The target is a hemerythrin from Brachyspira. Its site brings together a helix near the C terminus, a helix in the middle of the chain, and loop and helical residues toward the N terminus.

Target sequence: MEEMVEITVRKGWIKWEERFKTGYKRIDNQHKELVNIINDLYETGVKGDIGDEEVQKAFKEIVKRTIDYATYHFAYEEKIMSAINYSAAKDHISKHRSFSLKIVDEVNSYERGDDLVIKDFITFLKDWLLNHIVLEDKKFIAEVKTTLAKMYEEEMN

The starting design, a helical minibinder of 64 residues: SEEKLRRLAEIAKLIMPGIEEAVAKMPPEKVERALTEELKDILGMEVDEVARRIYRQIAKRLSQ

Backbone model:
Amino acid sequence: MEEMVEITVRKGWIKWEERFKTGYKRIDNQHKELVNIINDLYETGVKGDIGDEEVQKAFKEIVKRTIDYATYHFAYEEKIMSAINYSAAKDHISKHRSFSLKIVDEVNSYERGDDLVIKDFITFLKDWLLNHIVLEDKKFIAEVKTTLAKMYEEEMN
Amino acid sequence: SEEKLRRLAEIAKLIMPGIEEAVAKMPPEKVERALTEELKDILGMEVDEVARRIYRQIAKRLSQ
């Protein structure tokens, strides 16, 4: 276990902004990684030639990585929510579930050969993530900080 | 209290994956420094003493 390295958002479609910071480096790094993955989706699925078989393969692998990392990120947050008895846990987890189901539905449609507008899907991922960070995750981390500060004060007398 | 320290240690284990392995394998001062850095990042204050107490709590549980 070593000191955590700050993740850098690479140059891309989504630019990292100060308003996205929660003030907790580990969570901010996870958010930055999701931004990097969505930028990779844009490069492959929107700027790439999606008719090319190799581009399609790369795109599908990045979609899988998006699902895997989002699942990891949500599980990480939800474990902490349970540990601190986060006041809005039920509502927050419900939003994680809805997003995950939406992604699964869109991916299944794409794999069946249904029309999927790639740019609209990637734009949805971006808009959802950035709004979720600003509207939900910042509130969650603020309560984590408050709860830990209270526990710290009580332990130190 | 002991109950609150136990809760802090459980939260620390969730926040810092791999900390139990680090406590078992690494020098105490390195693990305590990593805990201090993580908690200071979250709390924005001096946390050396509570980080040390959390370390001892985790180490105690591992010896059981």

Every structure and every shift in binding described here is computed, not measured. Each mutant carries a change to the binder and is compared with the baseline, the best design so far.

In the binder's first helix, I15 hydrogen-bonds through its backbone to the target's R26 and Y76. What does I15W do?

Result: The change is predicted to be damaging and is dropped. W15 cannot be placed reliably, so contacts offer no explanation, though the indole may simply be too bulky.

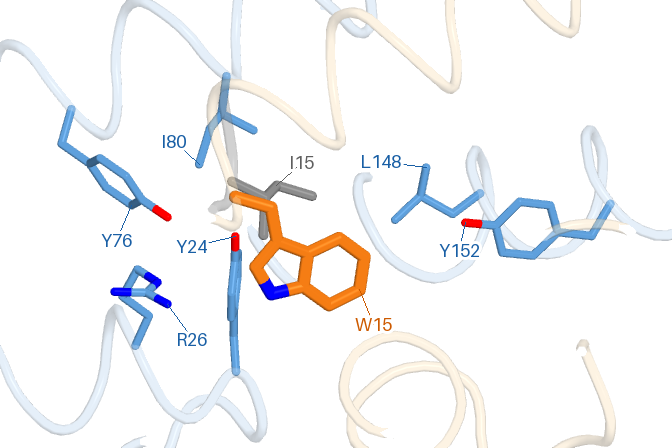
I15W near target Y24, R26, Y76 and I80, with the old side chain gray, the new one orange and target residues blue. Throughout, dashed lines are the polar contacts of just the one model drawn; the discussion ignores those that don't recur across predictions.

R53, in binder helix 4, lies against the target's E155, forming a salt bridge with it and a hydrogen bond to its backbone. How does R53K compare?

Result: Predicted affinity is about the same, and the baseline stands. K53 keeps only the salt bridge, which suggests that positive charge matters more here than arginine's other contacts.

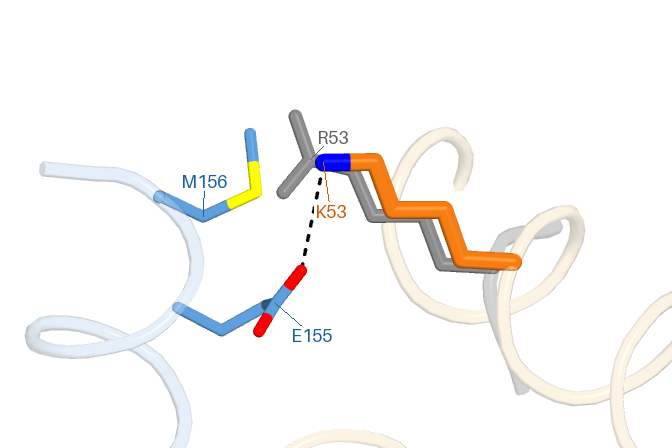
R53K beside target E155 and M156.

V50, also in helix 4, rests on the target's Y152. What follows from V50F?

Result: Predicted affinity increases greatly, and this mutant becomes the baseline. F50 still touches Y152 and also reaches target M151, E155 and M156. The larger ring probably covers nonpolar surface that valine cannot, outweighing losses elsewhere, such as the backbone hydrogen bond from binder E46 to target Y152.

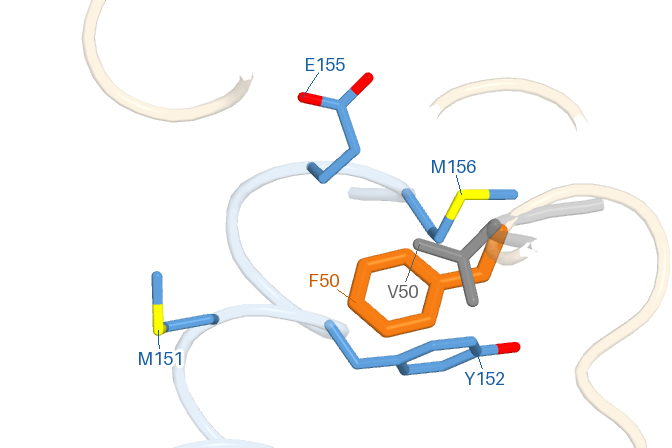
V50F with target M151, Y152, E155 and M156.

In binder helix 3, I42 sits against the target's Y24, K145 and L148. How does I42Y fare?

Result: The mutant is a far poorer predicted binder and is set aside. Y42 has the same neighbors, but binder E38 loses its salt bridge to target R26, and binder D41 trades its hydrogen bond to the backbone of target K25 for a salt bridge. Fitting in the ring may disturb how the helix sits.

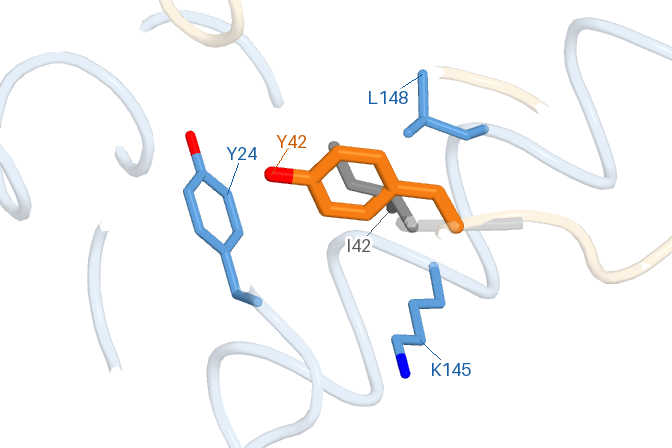
I42Y among target Y24, K145 and L148.

I11, in binder helix 1, now touches the target's A83 and M151. What is the effect of I11L?

Result: It is predicted to be tolerated, with no clear gain, so I11 stays. Leucine keeps M151 and meets target I84 instead of A83. Either isomer seems able to cover this nonpolar patch.

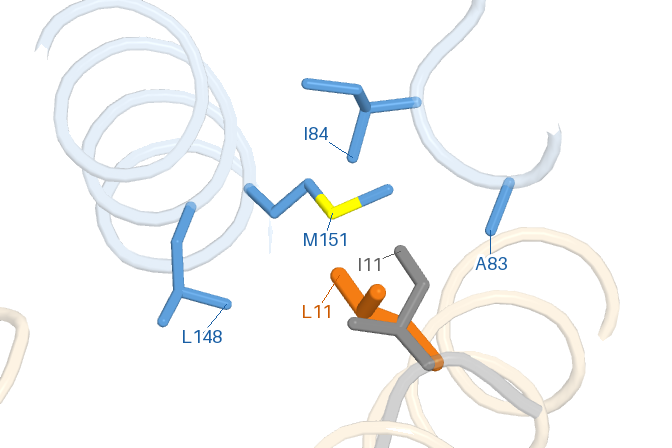
I11L near target A83, I84 and M151.

With F50 in place, binder R53 touches the target's M156 while keeping its bonds to E155. What happens with R53E?

Result: The change is expected to reduce affinity sharply and is rejected. E53 still touches M156, but the salt bridge gives way to like charges in close proximity, and binder F50 loses contact with target E155. Repulsion is the likely cause, consistent with the tolerance for lysine.

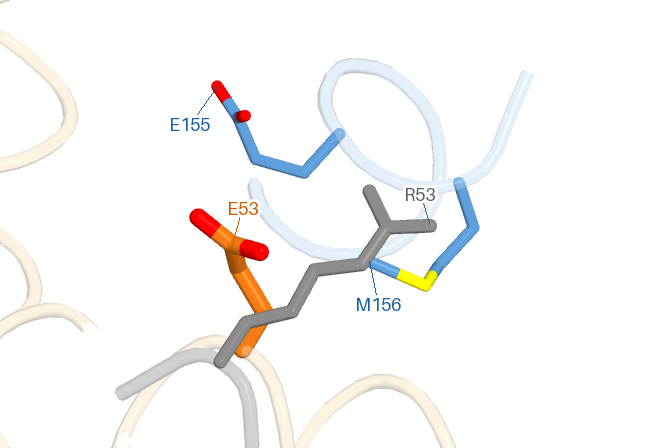
R53E beside target E155 and M156.

Binder R53 therefore still pairs with target E155 and lies against M156. How does R53K behave in the presence of F50?

Result: It is again predicted to be harmless, and the baseline is unchanged. K53 retains the salt bridge and the packing, so the hydrogen bond to the E155 backbone appears dispensable.

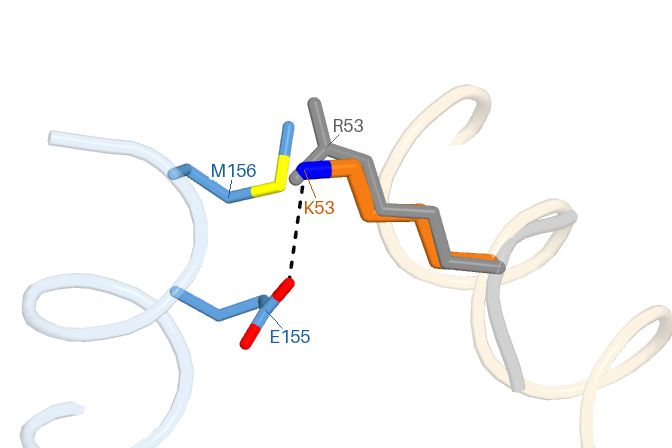
R53K with target E155 and M156.

L5, in binder helix 1, only grazes the target's E155. What does L5F do?

Result: Predicted affinity decreases, so leucine remains. F5 finds no stable contact with the target, and the salt bridge from binder K4 to target E154 gives way to a hydrogen bond with that residue's backbone. The ring may unsettle its neighbors while adding no packing of its own.

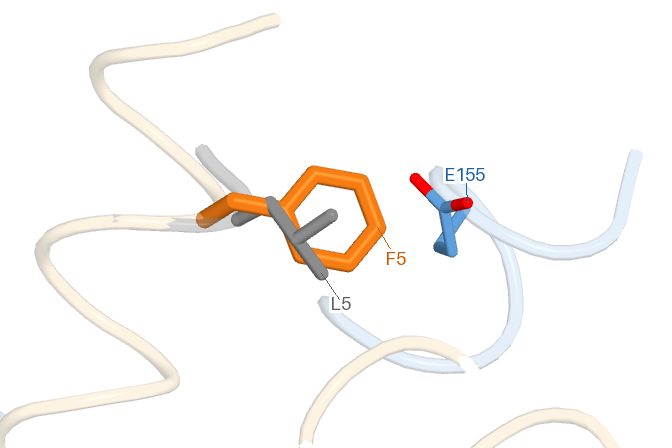
L5F near target E155.

R7, in the same helix, leans on the target's M151 and hydrogen-bonds to the backbone of A83. How does R7L compare?

Result: Predicted binding is essentially unchanged, and R7 is kept. L7 gives up the hydrogen bond but still covers M151, suggesting that neither that bond nor the charge is essential.

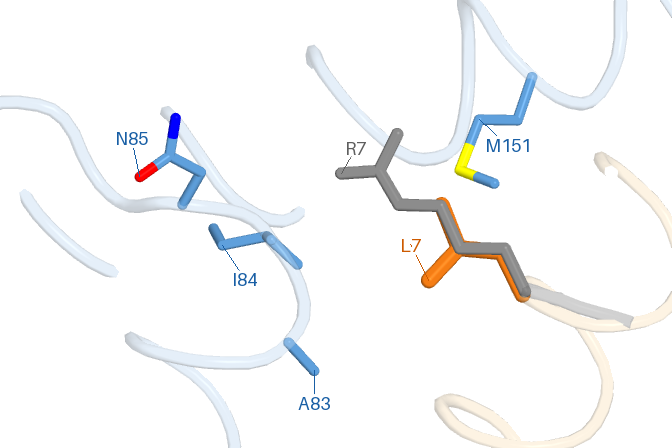
R7L near target A83 and M151.

The next binder residue, L8, also lies against the target's M151. What follows from L8H?

Result: The change is predicted to be very harmful and is discarded. H8 still touches M151, but binder R7 no longer does, and binder K4 loses its salt bridge to target E154. A polar imidazole probably suits the methionine surface much less well than leucine does, even though the contact persists.

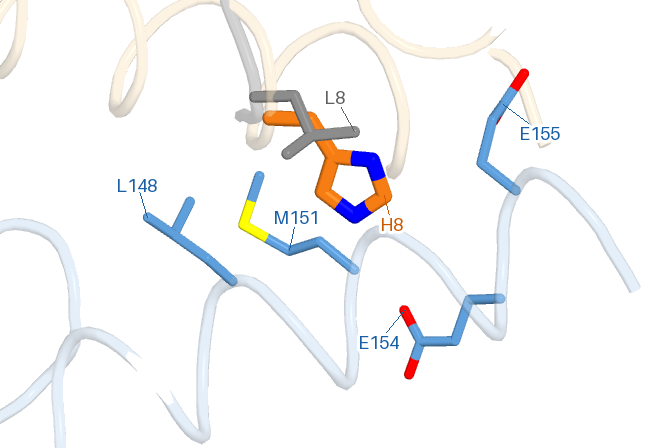
L8H with target L148, M151, E154 and E155.

In binder helix 4, F50 spans the target's M151, Y152, E155 and M156. What is the effect of F50A?

Result: Predicted affinity decreases steeply, and F50 stays. Alanine reaches only Y152, as valine does. Taken together, the variants suggest that this position rewards a side chain large enough to reach along the target's helix.

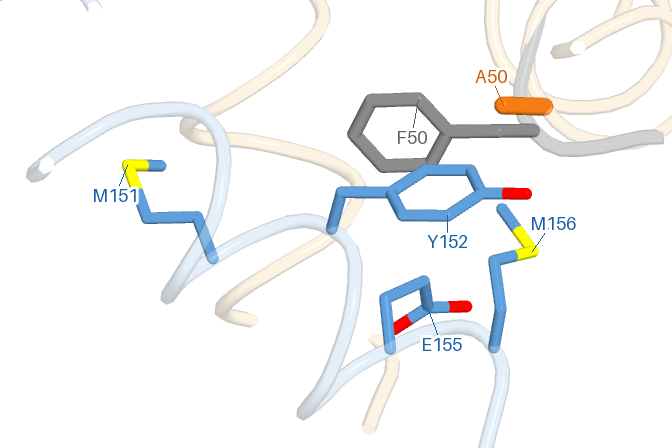
F50A with target M151, Y152, E155 and M156.

D41, in binder helix 3, touches the target's K25 and hydrogen-bonds to its backbone. How does D41M fare?

Result: It is predicted to be tolerated but does not displace the baseline. M41 lies against K25 without the hydrogen bond, and binder E38 loses its salt bridge to target R26. Both bonds also vanish with I42Y, so their loss alone is unlikely to explain that mutant's outcome.

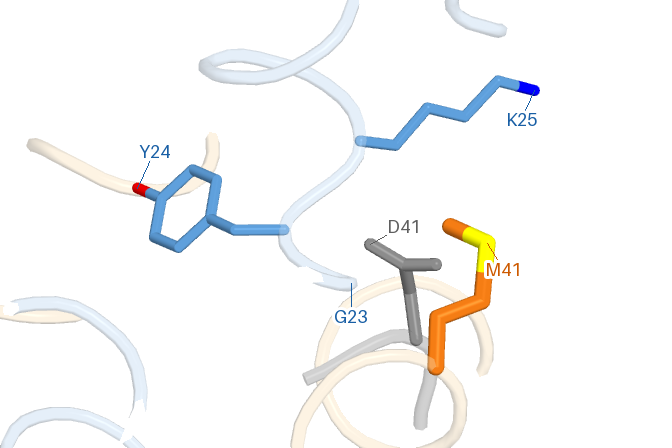
D41M beside target G23, Y24 and K25.

Near the start of binder helix 1, K4 forms a salt bridge with the target's E154. What happens with K4L?

Result: The change is expected to enhance affinity and joins V50F in the baseline. L4 nestles against target M151, E154 and E155. Covering the methionine and the methylene groups of the glutamates is plausibly worth more than a salt bridge that must compete with water.

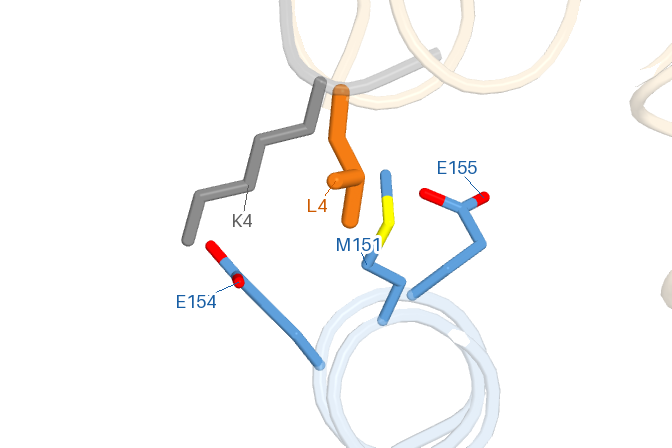
K4L with target M151, E154 and E155.

In this baseline, binder I15 in helix 1 makes a backbone hydrogen bond to the target's R26. What does I15L do?

Result: The mutant is a better predicted binder and becomes the baseline. L15 fits against target Y24 and I80, and its backbone bonds to Y76 as well as R26. Leucine branches farther from the backbone than isoleucine, which may let it reach this patch without the bulk of tryptophan.

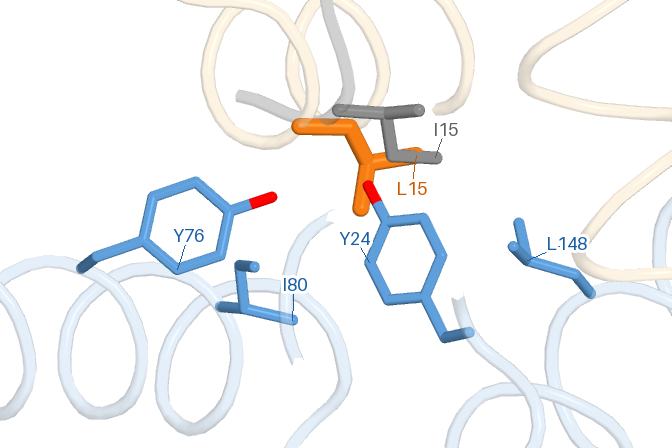
I15L among target Y24, Y76, I80 and L148.

In binder helix 3, I42 still contacts the target's Y24, K145 and L148. How does I42E compare?

Result: It is predicted to be highly damaging and is not adopted. E42 keeps Y24 but leaves K145 and L148 for target K25, hydrogen-bonding to its backbone, while binder L15 loses target Y76 and I80. The new bond probably cannot repay the lost nonpolar packing. As with tyrosine, a more polar side chain seems a poor substitute for isoleucine.

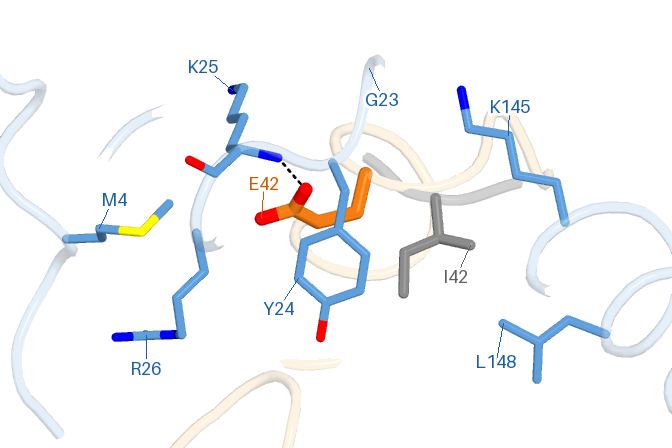
I42E near target Y24, K25, K145 and L148.

R7, in binder helix 1, now touches only the target's M151. What follows from R7K?

Result: Predicted affinity holds about level, and the baseline keeps R7. Lysine makes the same contact. Arginine, leucine and lysine all offer a hydrocarbon stretch to M151, which may be all this position needs.

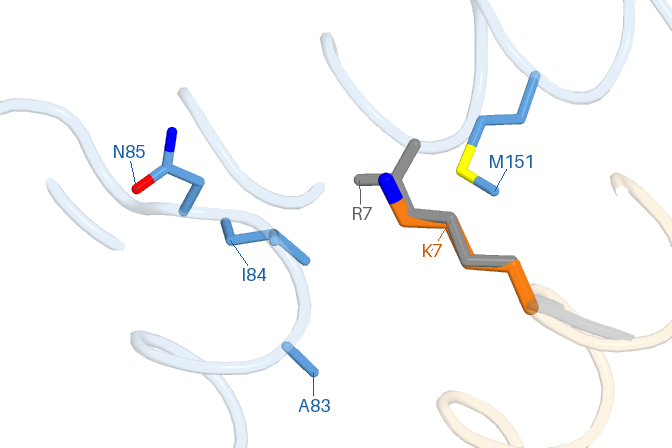
R7K near target A83, I84, N85 and M151.

The best design overall is K4L/I15L/V50F, a far better predicted binder than the start, with a confidently modelled interface.

Final sequence: SEELLRRLAEIAKLLMPGIEEAVAKMPPEKVERALTEELKDILGMEVDEFARRIYRQIAKRLSQ

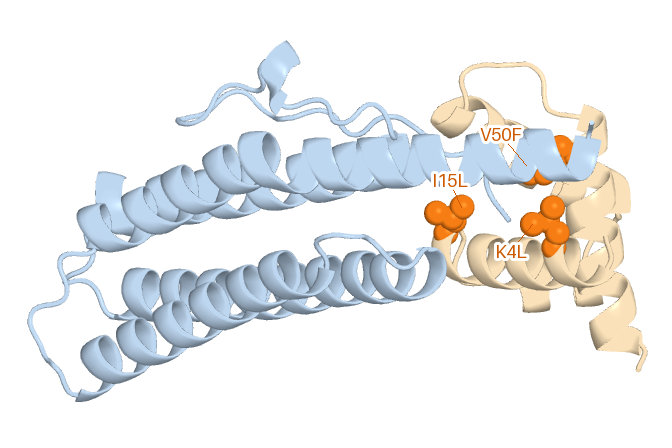
The whole final complex, with the target pale blue, the binder pale orange and the K4L/I15L/V50F side chains as orange spheres.

Against this target, the predictions favor nonpolar coverage of its helix from L148 to M156. On the binder, that means a large ring such as phenylalanine at position 50, leucine at 4 and 8, and isoleucine or leucine at 11. Around the target's Y24 they favor medium-sized aliphatic side chains: leucine at binder position 15, reaching target I80, and isoleucine at 42, reaching target K145 and L148. Binder position 53 is best kept positive, as arginine or lysine, to pair with target E155, while positions 7 and 41 accept the alternatives tried.

The predictions argue against a small side chain at binder position 50, negative charge at 42 or 53, and histidine at 8. Nor do they reward bulk for its own sake: phenylalanine at 5, tryptophan at 15 and tyrosine at 42 all lower predicted affinity.